Side-chain requirements of a minibinder against a bacterial peptidoglycan-associated protein

The binding site on this bacterial peptidoglycan-associated protein poses a problem of mixed chemistry. Its helices, strands and loops present hydrophobic side chains close to several glutamates, so a binder must cover nonpolar surface while accommodating negative charge. All structures and outcomes described here are computational predictions, and none comes from an assay.

The target sequence is: MKTRTCILVTAFFGLVLYAGCNRQTMKPQDTTQREIVKPAERQPAEQPRQPVVETETRTEPRTTALSFENIHFDFDKYNLKPEAMEILAKHATVLKANPEVKIVIEGHCDERGTIEYNLALGEKRAGAARDYLLRMGIASQRISTISYGKERPLDTNHTAEAWAKNRRAVFVVTR

The starting design, a 74-residue minibinder, is: QPGRLSKEELERIFARFLRRLRAEDFANGKTEEAAREYAEPAEKDAELREAYERFKRNPEEGYFAMKDLVLRRP

Folding the sequences together gives this model.
Amino acid sequence: MKTRTCILVTAFFGLVLYAGCNRQTMKPQDTTQREIVKPAERQPAEQPRQPVVETETRTEPRTTALSFENIHFDFDKYNLKPEAMEILAKHATVLKANPEVKIVIEGHCDERGTIEYNLALGEKRAGAARDYLLRMGIASQRISTISYGKERPLDTNHTAEAWAKNRRAVFVVTR
Amino acid sequence: QPGRLSKEELERIFARFLRRLRAEDFANGKTEEAAREYAEPAEKDAELREAYERFKRNPEEGYFAMKDLVLRRP
């Protein structure tokens, strides 16, 4: 007469949730044979938010320094949300006004899942942002991408709020 | 397979490498410090050594070669 039902339900629910998330990730890049389930490693990183101060020119007037706001993604997804597209449109405008500027787009993930899985997911996130800027008319040679996977968290806490901050693409002006 | 690092070892090395590789340095080819993560391990794995040599010649090609090695290692 125990609460066997409660225990079984909890265990199954956890496993089902994990398995259910792979569909979003697999569909867009399924050709790469990504059977990576959930990430399991955590790697703290002091990747700051994208402050203009990080560009080491704290003496520069920050309002005249080129600054590119981060965009964010939902768990296990790399599609661009409407807010992200609005931000990218602003980035495209800045890039058009400054034709000599080049950027690197960094793809980032939260801690859940394997290193391998999140490397691929970060690549897709950076790629989605890059493809949007290309459609806006930014030349391809002005944009590079890199995936950091889960290796550069902004917030190392194990909370939904921290994870949301970490699921991002970051835009770094090169030079 | 003789002289191969495990997938887990490759993942850890690549993770350390990524933690040291700044995007500006990657874009500008200033990659010597991050590349040092591979100097010793590359002596133990021929595929990794090839990717490391590729990285030293061309950081972008090498980055993809290193990433692909991690992804495809069984």

Every mutation is in the binder, and residues numbered above 100 belong to the target. Binder helix 1 lies along I115, E116, L119, Y148 and E151. The following loop hydrogen-bonds through its backbone to Y148 and R152, helix 2 covers strand residues including V104, I146 and V172, and helix 5 reaches I146, S147, E116 and E123. Each variant is compared with the baseline, the best design so far, which is initially the starting design.

The first variant combines R to K at position 19 with A to K at position 23. R19 packs against E151 and forms a salt bridge with it, while A23 in helix 2 rests on V104, E106 and V172 and hydrogen-bonds through its backbone to Y148. The pair is predicted to be strongly deleterious, and no reliable binding mode emerges. Lysine may be too long for the space around A23, or a poor substitute for arginine, but the effects cannot be separated.

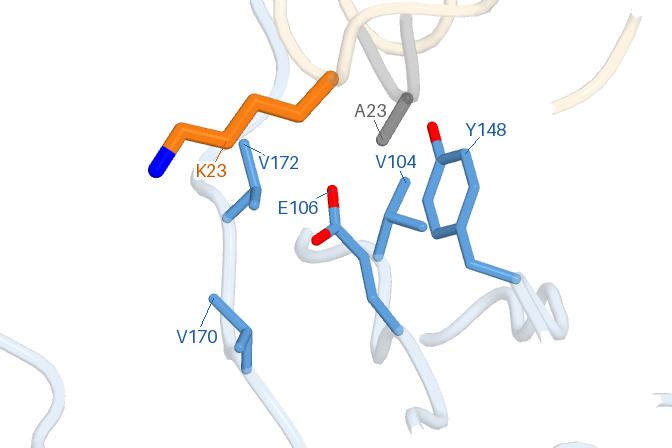
A to K at binder position 23 near target V104, E106, Y148 and V172, with the old side chain gray, the new one orange and target residues blue. Only one of the repeated predictions is pictured each time, with dashes for its possible hydrogen bonds; a bond that most other predictions lack is treated as absent in the text.

Mutating R to Y at position 19 alone replaces the helix 1 partner of E151. This is predicted to be deleterious, and the binder's placement becomes uncertain. Tyrosine offers packing surface but no positive charge, so the missing salt bridge is a likely cause.

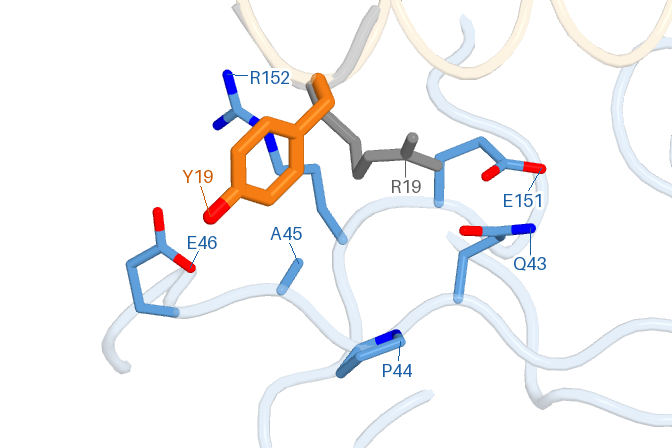
R to Y at position 19, overlaid on the earlier pose, with target E151 and R152.

Also in helix 1, A to T at position 15 accompanies L to F at position 18. Both original residues touch E151, and L18 additionally lies against Y148. The prediction is strongly deleterious, with no dependable model of the complex. Both replacements are larger, which suggests crowding, although either could be responsible.

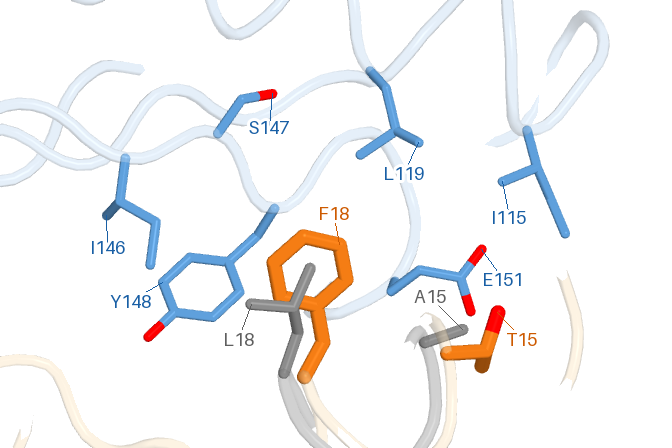
A to T at position 15 and L to F at position 18, with target I146, Y148 and E151.

The next variant mutates R to H at position 19, again replacing the arginine paired with E151. It is predicted to be deleterious and yields no well-defined pose. Histidine is shorter and mostly uncharged at neutral pH, so, like tyrosine, it probably cannot sustain that pairing.

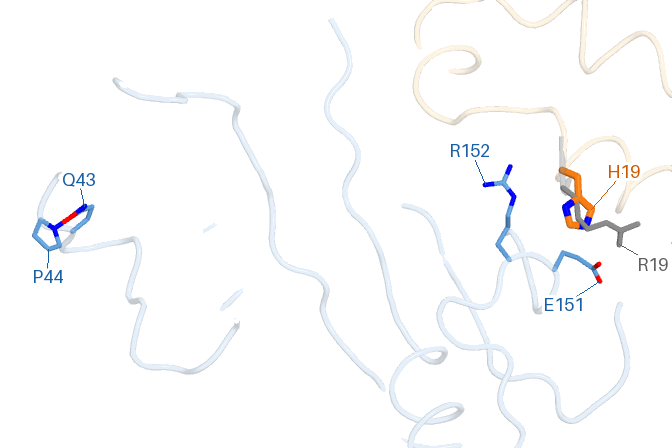
R to H at position 19, with target E151 and R152.

E to K at position 11 is combined with L to W at position 21. E11 in helix 1 packs on I115 close to the like charge of E116, and L21 supplies the loop's backbone hydrogen bonds to Y148 and R152. Together they are predicted to be deleterious. K11 touches I115 and forms a salt bridge with E116, but binder K7 loses its own bridge to that glutamate. The binder moves, and W21 only grazes Y148 and R152. Disturbing the loop may outweigh any electrostatic gain.

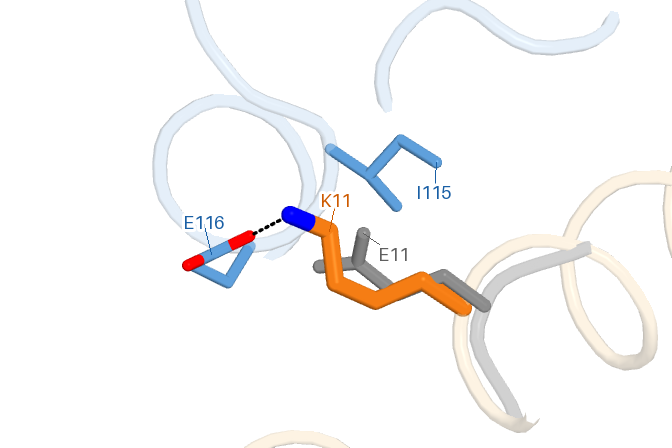
E to K at position 11, with the old binder overlaid on the new pose beside target I115 and E116.

R to F at position 22 alters a loop residue in only marginal contact with Y148 and R152. The mutation is predicted to be strongly deleterious, leaving no credible pose. Such light contacts do not explain so large an effect.

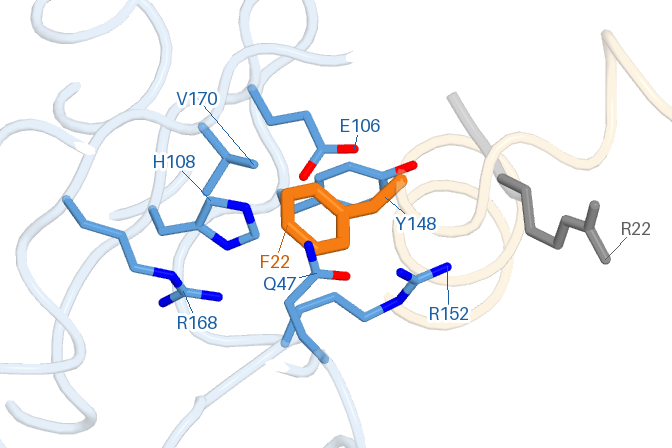
R to F at position 22, overlaid on the earlier pose, with target E106, H108, Y148 and R152.

Another variant pairs F to M at position 55 with K to R at position 67. F55 in helix 4 has no persistent target contact, whereas K67 in helix 5 forms a salt bridge with E123. The combination is predicted to be beneficial, and both mutations enter the baseline. R67 keeps the bridge and also packs against E123, while M55 still makes no lasting contact. Arginine's broad guanidinium group may suit this glutamate, though a contribution from M55 cannot be excluded.

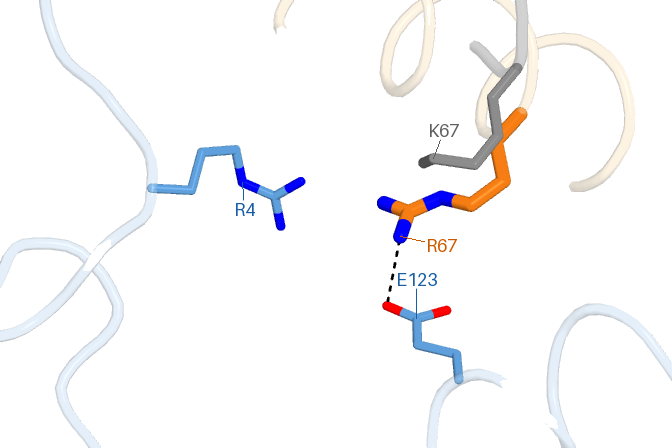
K to R at position 67, with target R4 and E123.

L to A at position 21 is next combined with A to I at position 35. L21 bonds through its backbone to Y148 and R152, and A35 in helix 3 does not consistently touch the target. The result is predicted to be strongly deleterious, with no convincing bound arrangement. The smaller side chain could loosen the loop, or the larger one could disturb the binder's fold.

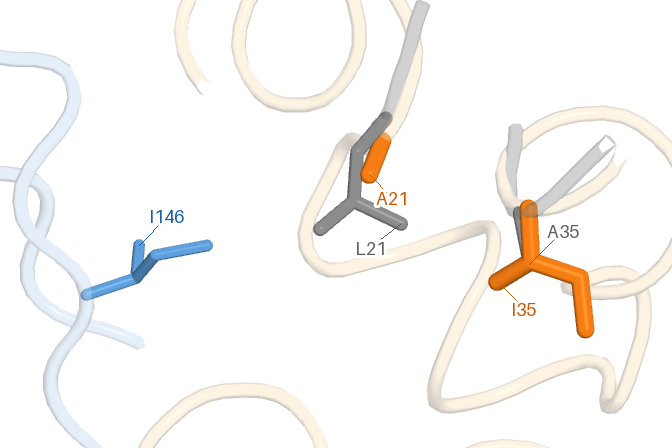
L to A at position 21 and A to I at position 35, overlaid on the earlier pose, with target I146.

K to H at position 7 and L to I at position 21 replace, respectively, the helix 1 lysine bridged to E116 and the loop leucine bonded to Y148 and R152. This variant is predicted to be neutral and is not carried forward. H7 packs against E116 and hydrogen-bonds to it, and I21 preserves the backbone bonds. Each replacement appears to do much of its predecessor's job.

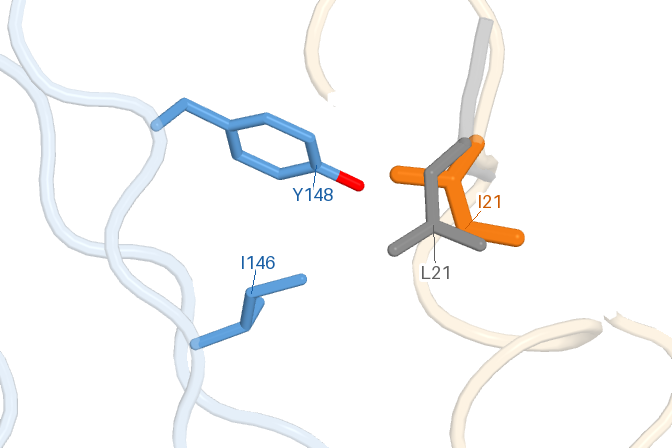
L to I at position 21, with target I146 and Y148.

F to M at position 26 is paired with Y to Q at position 63. These aromatic residues, from helices 2 and 5, both lie against I146, and Y63 also hydrogen-bonds to the backbone of S147. Their joint replacement is predicted to be strongly deleterious, and the complex cannot be modelled with confidence. Flexible chains probably cover I146 less well than rings, although neither mutation is isolated.

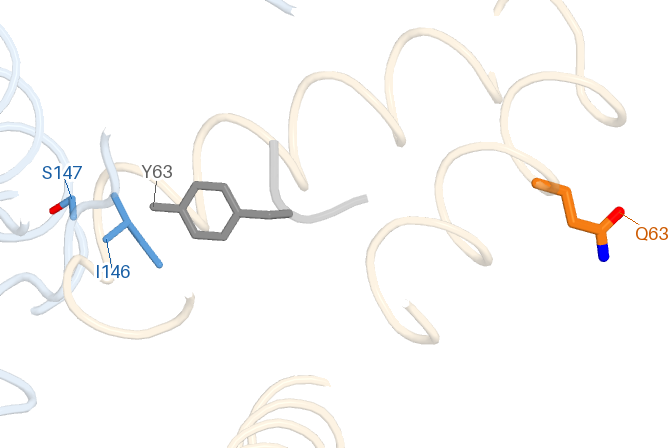
Y to Q at position 63, overlaid on the earlier pose, with target I146 and S147.

L to A at position 21 then appears alone, shortening the residue whose backbone meets Y148 and R152. It is predicted to be strongly deleterious, again without a reliable pose. The mutation at position 35 is therefore not needed for a large loss. Since alanine has the same backbone groups, the leucine side chain presumably helps hold them in place.

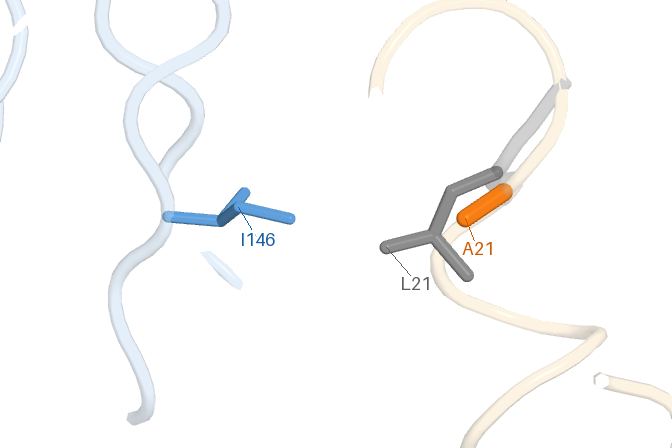
L to A at position 21, overlaid on the earlier pose, with target I146.

Mutating E to A at position 11 removes the carboxylate that lies on I115 near E116. The change is predicted to be beneficial and joins the baseline. A11 still touches I115, binder A15 now does too, and R19 gains a backbone hydrogen bond to R152, although K7 loses its salt bridge with E116. Less repulsion and less bulk plausibly let helix 1 settle against the target.

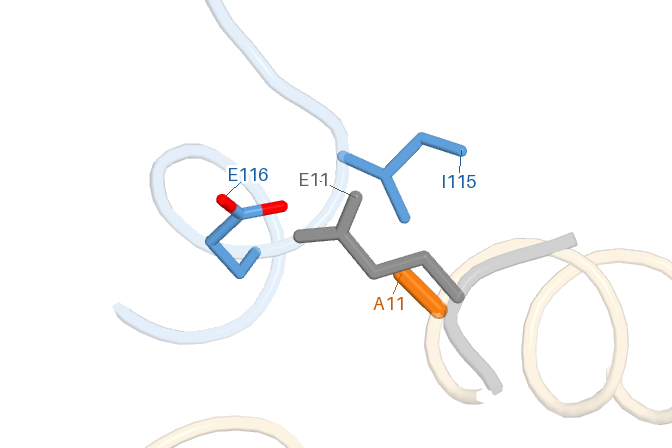
E to A at position 11, with target I115 and E116.

On this baseline, L to A at position 21 recurs, with L21 now packing on I146 as well as bonding to Y148 and R152. The mutation is predicted to be deleterious. A21 keeps the backbone bonds, but the I146 contact disappears and the binder shifts. This supports a role for hydrophobic bulk in seating the loop.

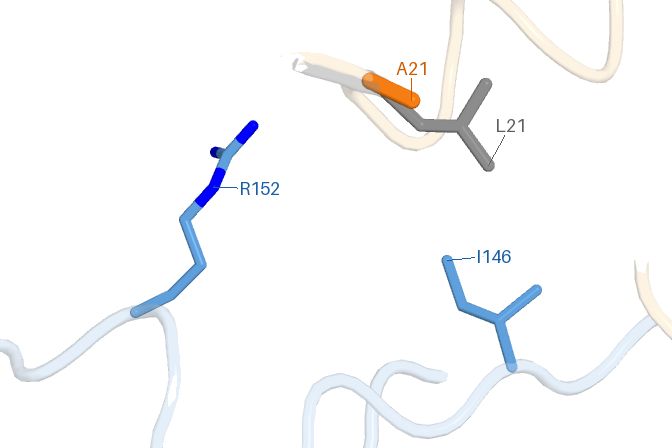
L to A at position 21, with target I146 and R152.

F to W at position 14 enlarges the helix 1 ring that rests on L119. The predicted effect is deleterious. W14 still reaches L119, but the pose changes, suggesting that the indole fits only by displacing the binder.

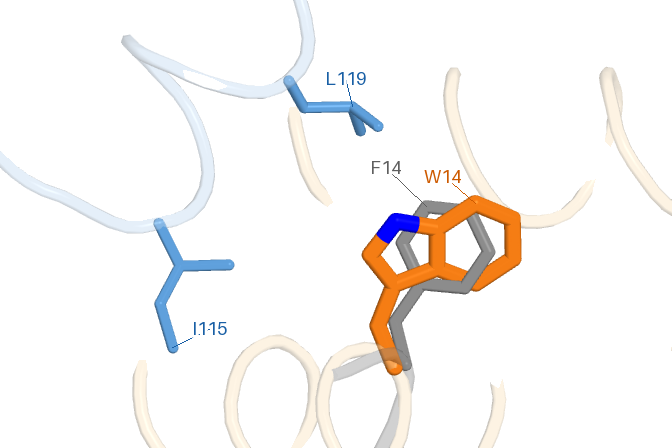
F to W at position 14, with the old binder overlaid on the new pose beside target I115 and L119.

F to I at position 64 concerns a helix 5 residue that just brushes E123. It is predicted to be beneficial and is carried into the baseline. I64 makes no persistent target contact, but binder L71 gains packing against A120. The effect seems indirect, perhaps because removing the ring lets helix 5 sit more snugly.

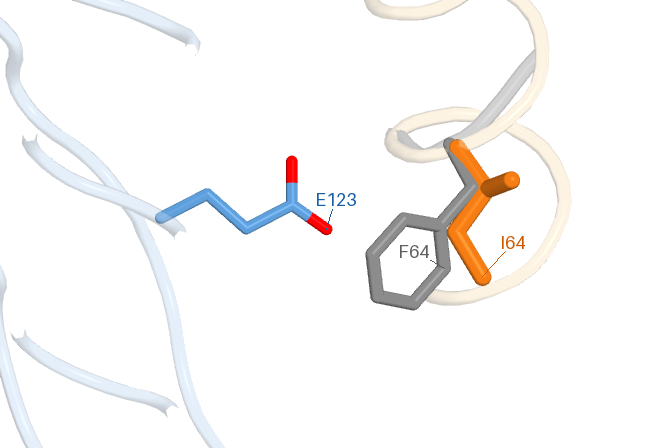
F to I at position 64, with target E123.

L to I at position 18 is combined with R to Y at position 67. In this baseline L18 packs on I146 and Y148 and bonds through its backbone to R152, while R67 packs and pairs with E123. The variant is predicted to be strongly deleterious. I18 loses I146, and Y67 touches L119 and E123 without a salt bridge. The binder also shifts, taking E24 off V172 and L71 off A120. Altered branching at position 18 and lost charge at position 67 are both plausible causes.

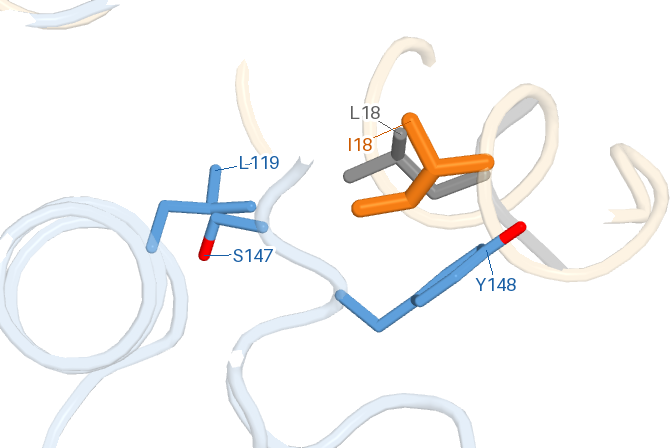
L to I at position 18, with the old binder overlaid on the new pose beside target L119, S147 and Y148.

A to F at position 11 substitutes a ring for the methyl group resting on I115. This is predicted to be strongly deleterious. F11 packs on E116 instead of I115. K7 exchanges packing on E116 for a salt bridge and R19 gains packing on E151, but in helix 2, A23 loses V104 and E24 loses V172. The position probably has little room, consistent with alanine faring better than glutamate.

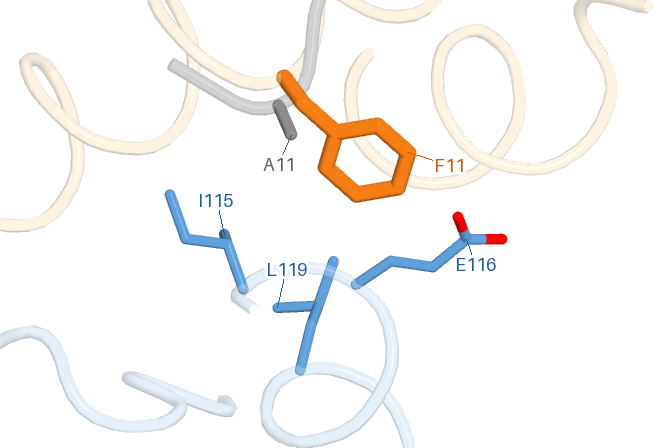
A to F at position 11, with target I115, E116 and L119.

The best design carries E to A at position 11, F to M at position 55, F to I at position 64 and K to R at position 67. Its interface is modelled with confidence, and it is predicted to be far better than the starting design.

Its sequence is: QPGRLSKEELARIFARFLRRLRAEDFANGKTEEAAREYAEPAEKDAELREAYERMKRNPEEGYIAMRDLVLRRP

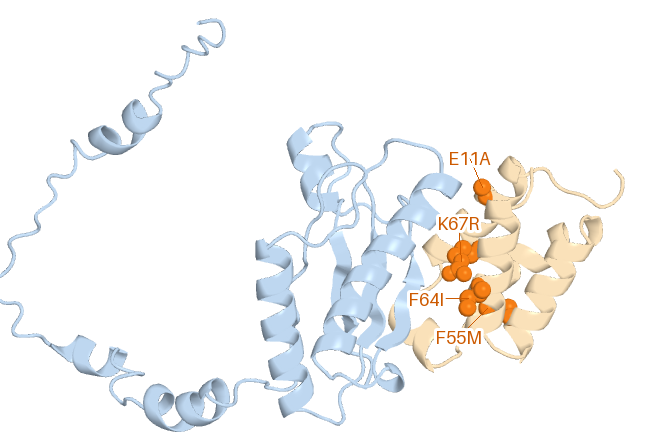
The final complex, with the target pale blue, the binder pale orange and side chains that differ from the start as orange spheres.

The predictions favor a binder that covers the target's hydrophobic residues with closely fitted side chains and meets its glutamates with arginine. Helix 1 does best with a small, uncharged residue at position 11 against I115, phenylalanine at 14 against L119, and arginine at 19 for E151. The loop needs a medium-sized aliphatic residue at 21, apparently to support its backbone bonds to Y148 and R152, and keeps arginine at 22 for reasons the contacts leave unclear. Helix 5 favors isoleucine over phenylalanine at 64.

Evidence from paired mutations is less specific, but supports retaining A15 and L18 in helix 1, A23 against V104 and V172, the rings of F26 and Y63 on I146, and R67 opposite E123. The modelled outcomes argue against a carboxylate beside E116, uncharged replacements facing E151, alanine at position 21, and bulkier rings at positions 11 and 14.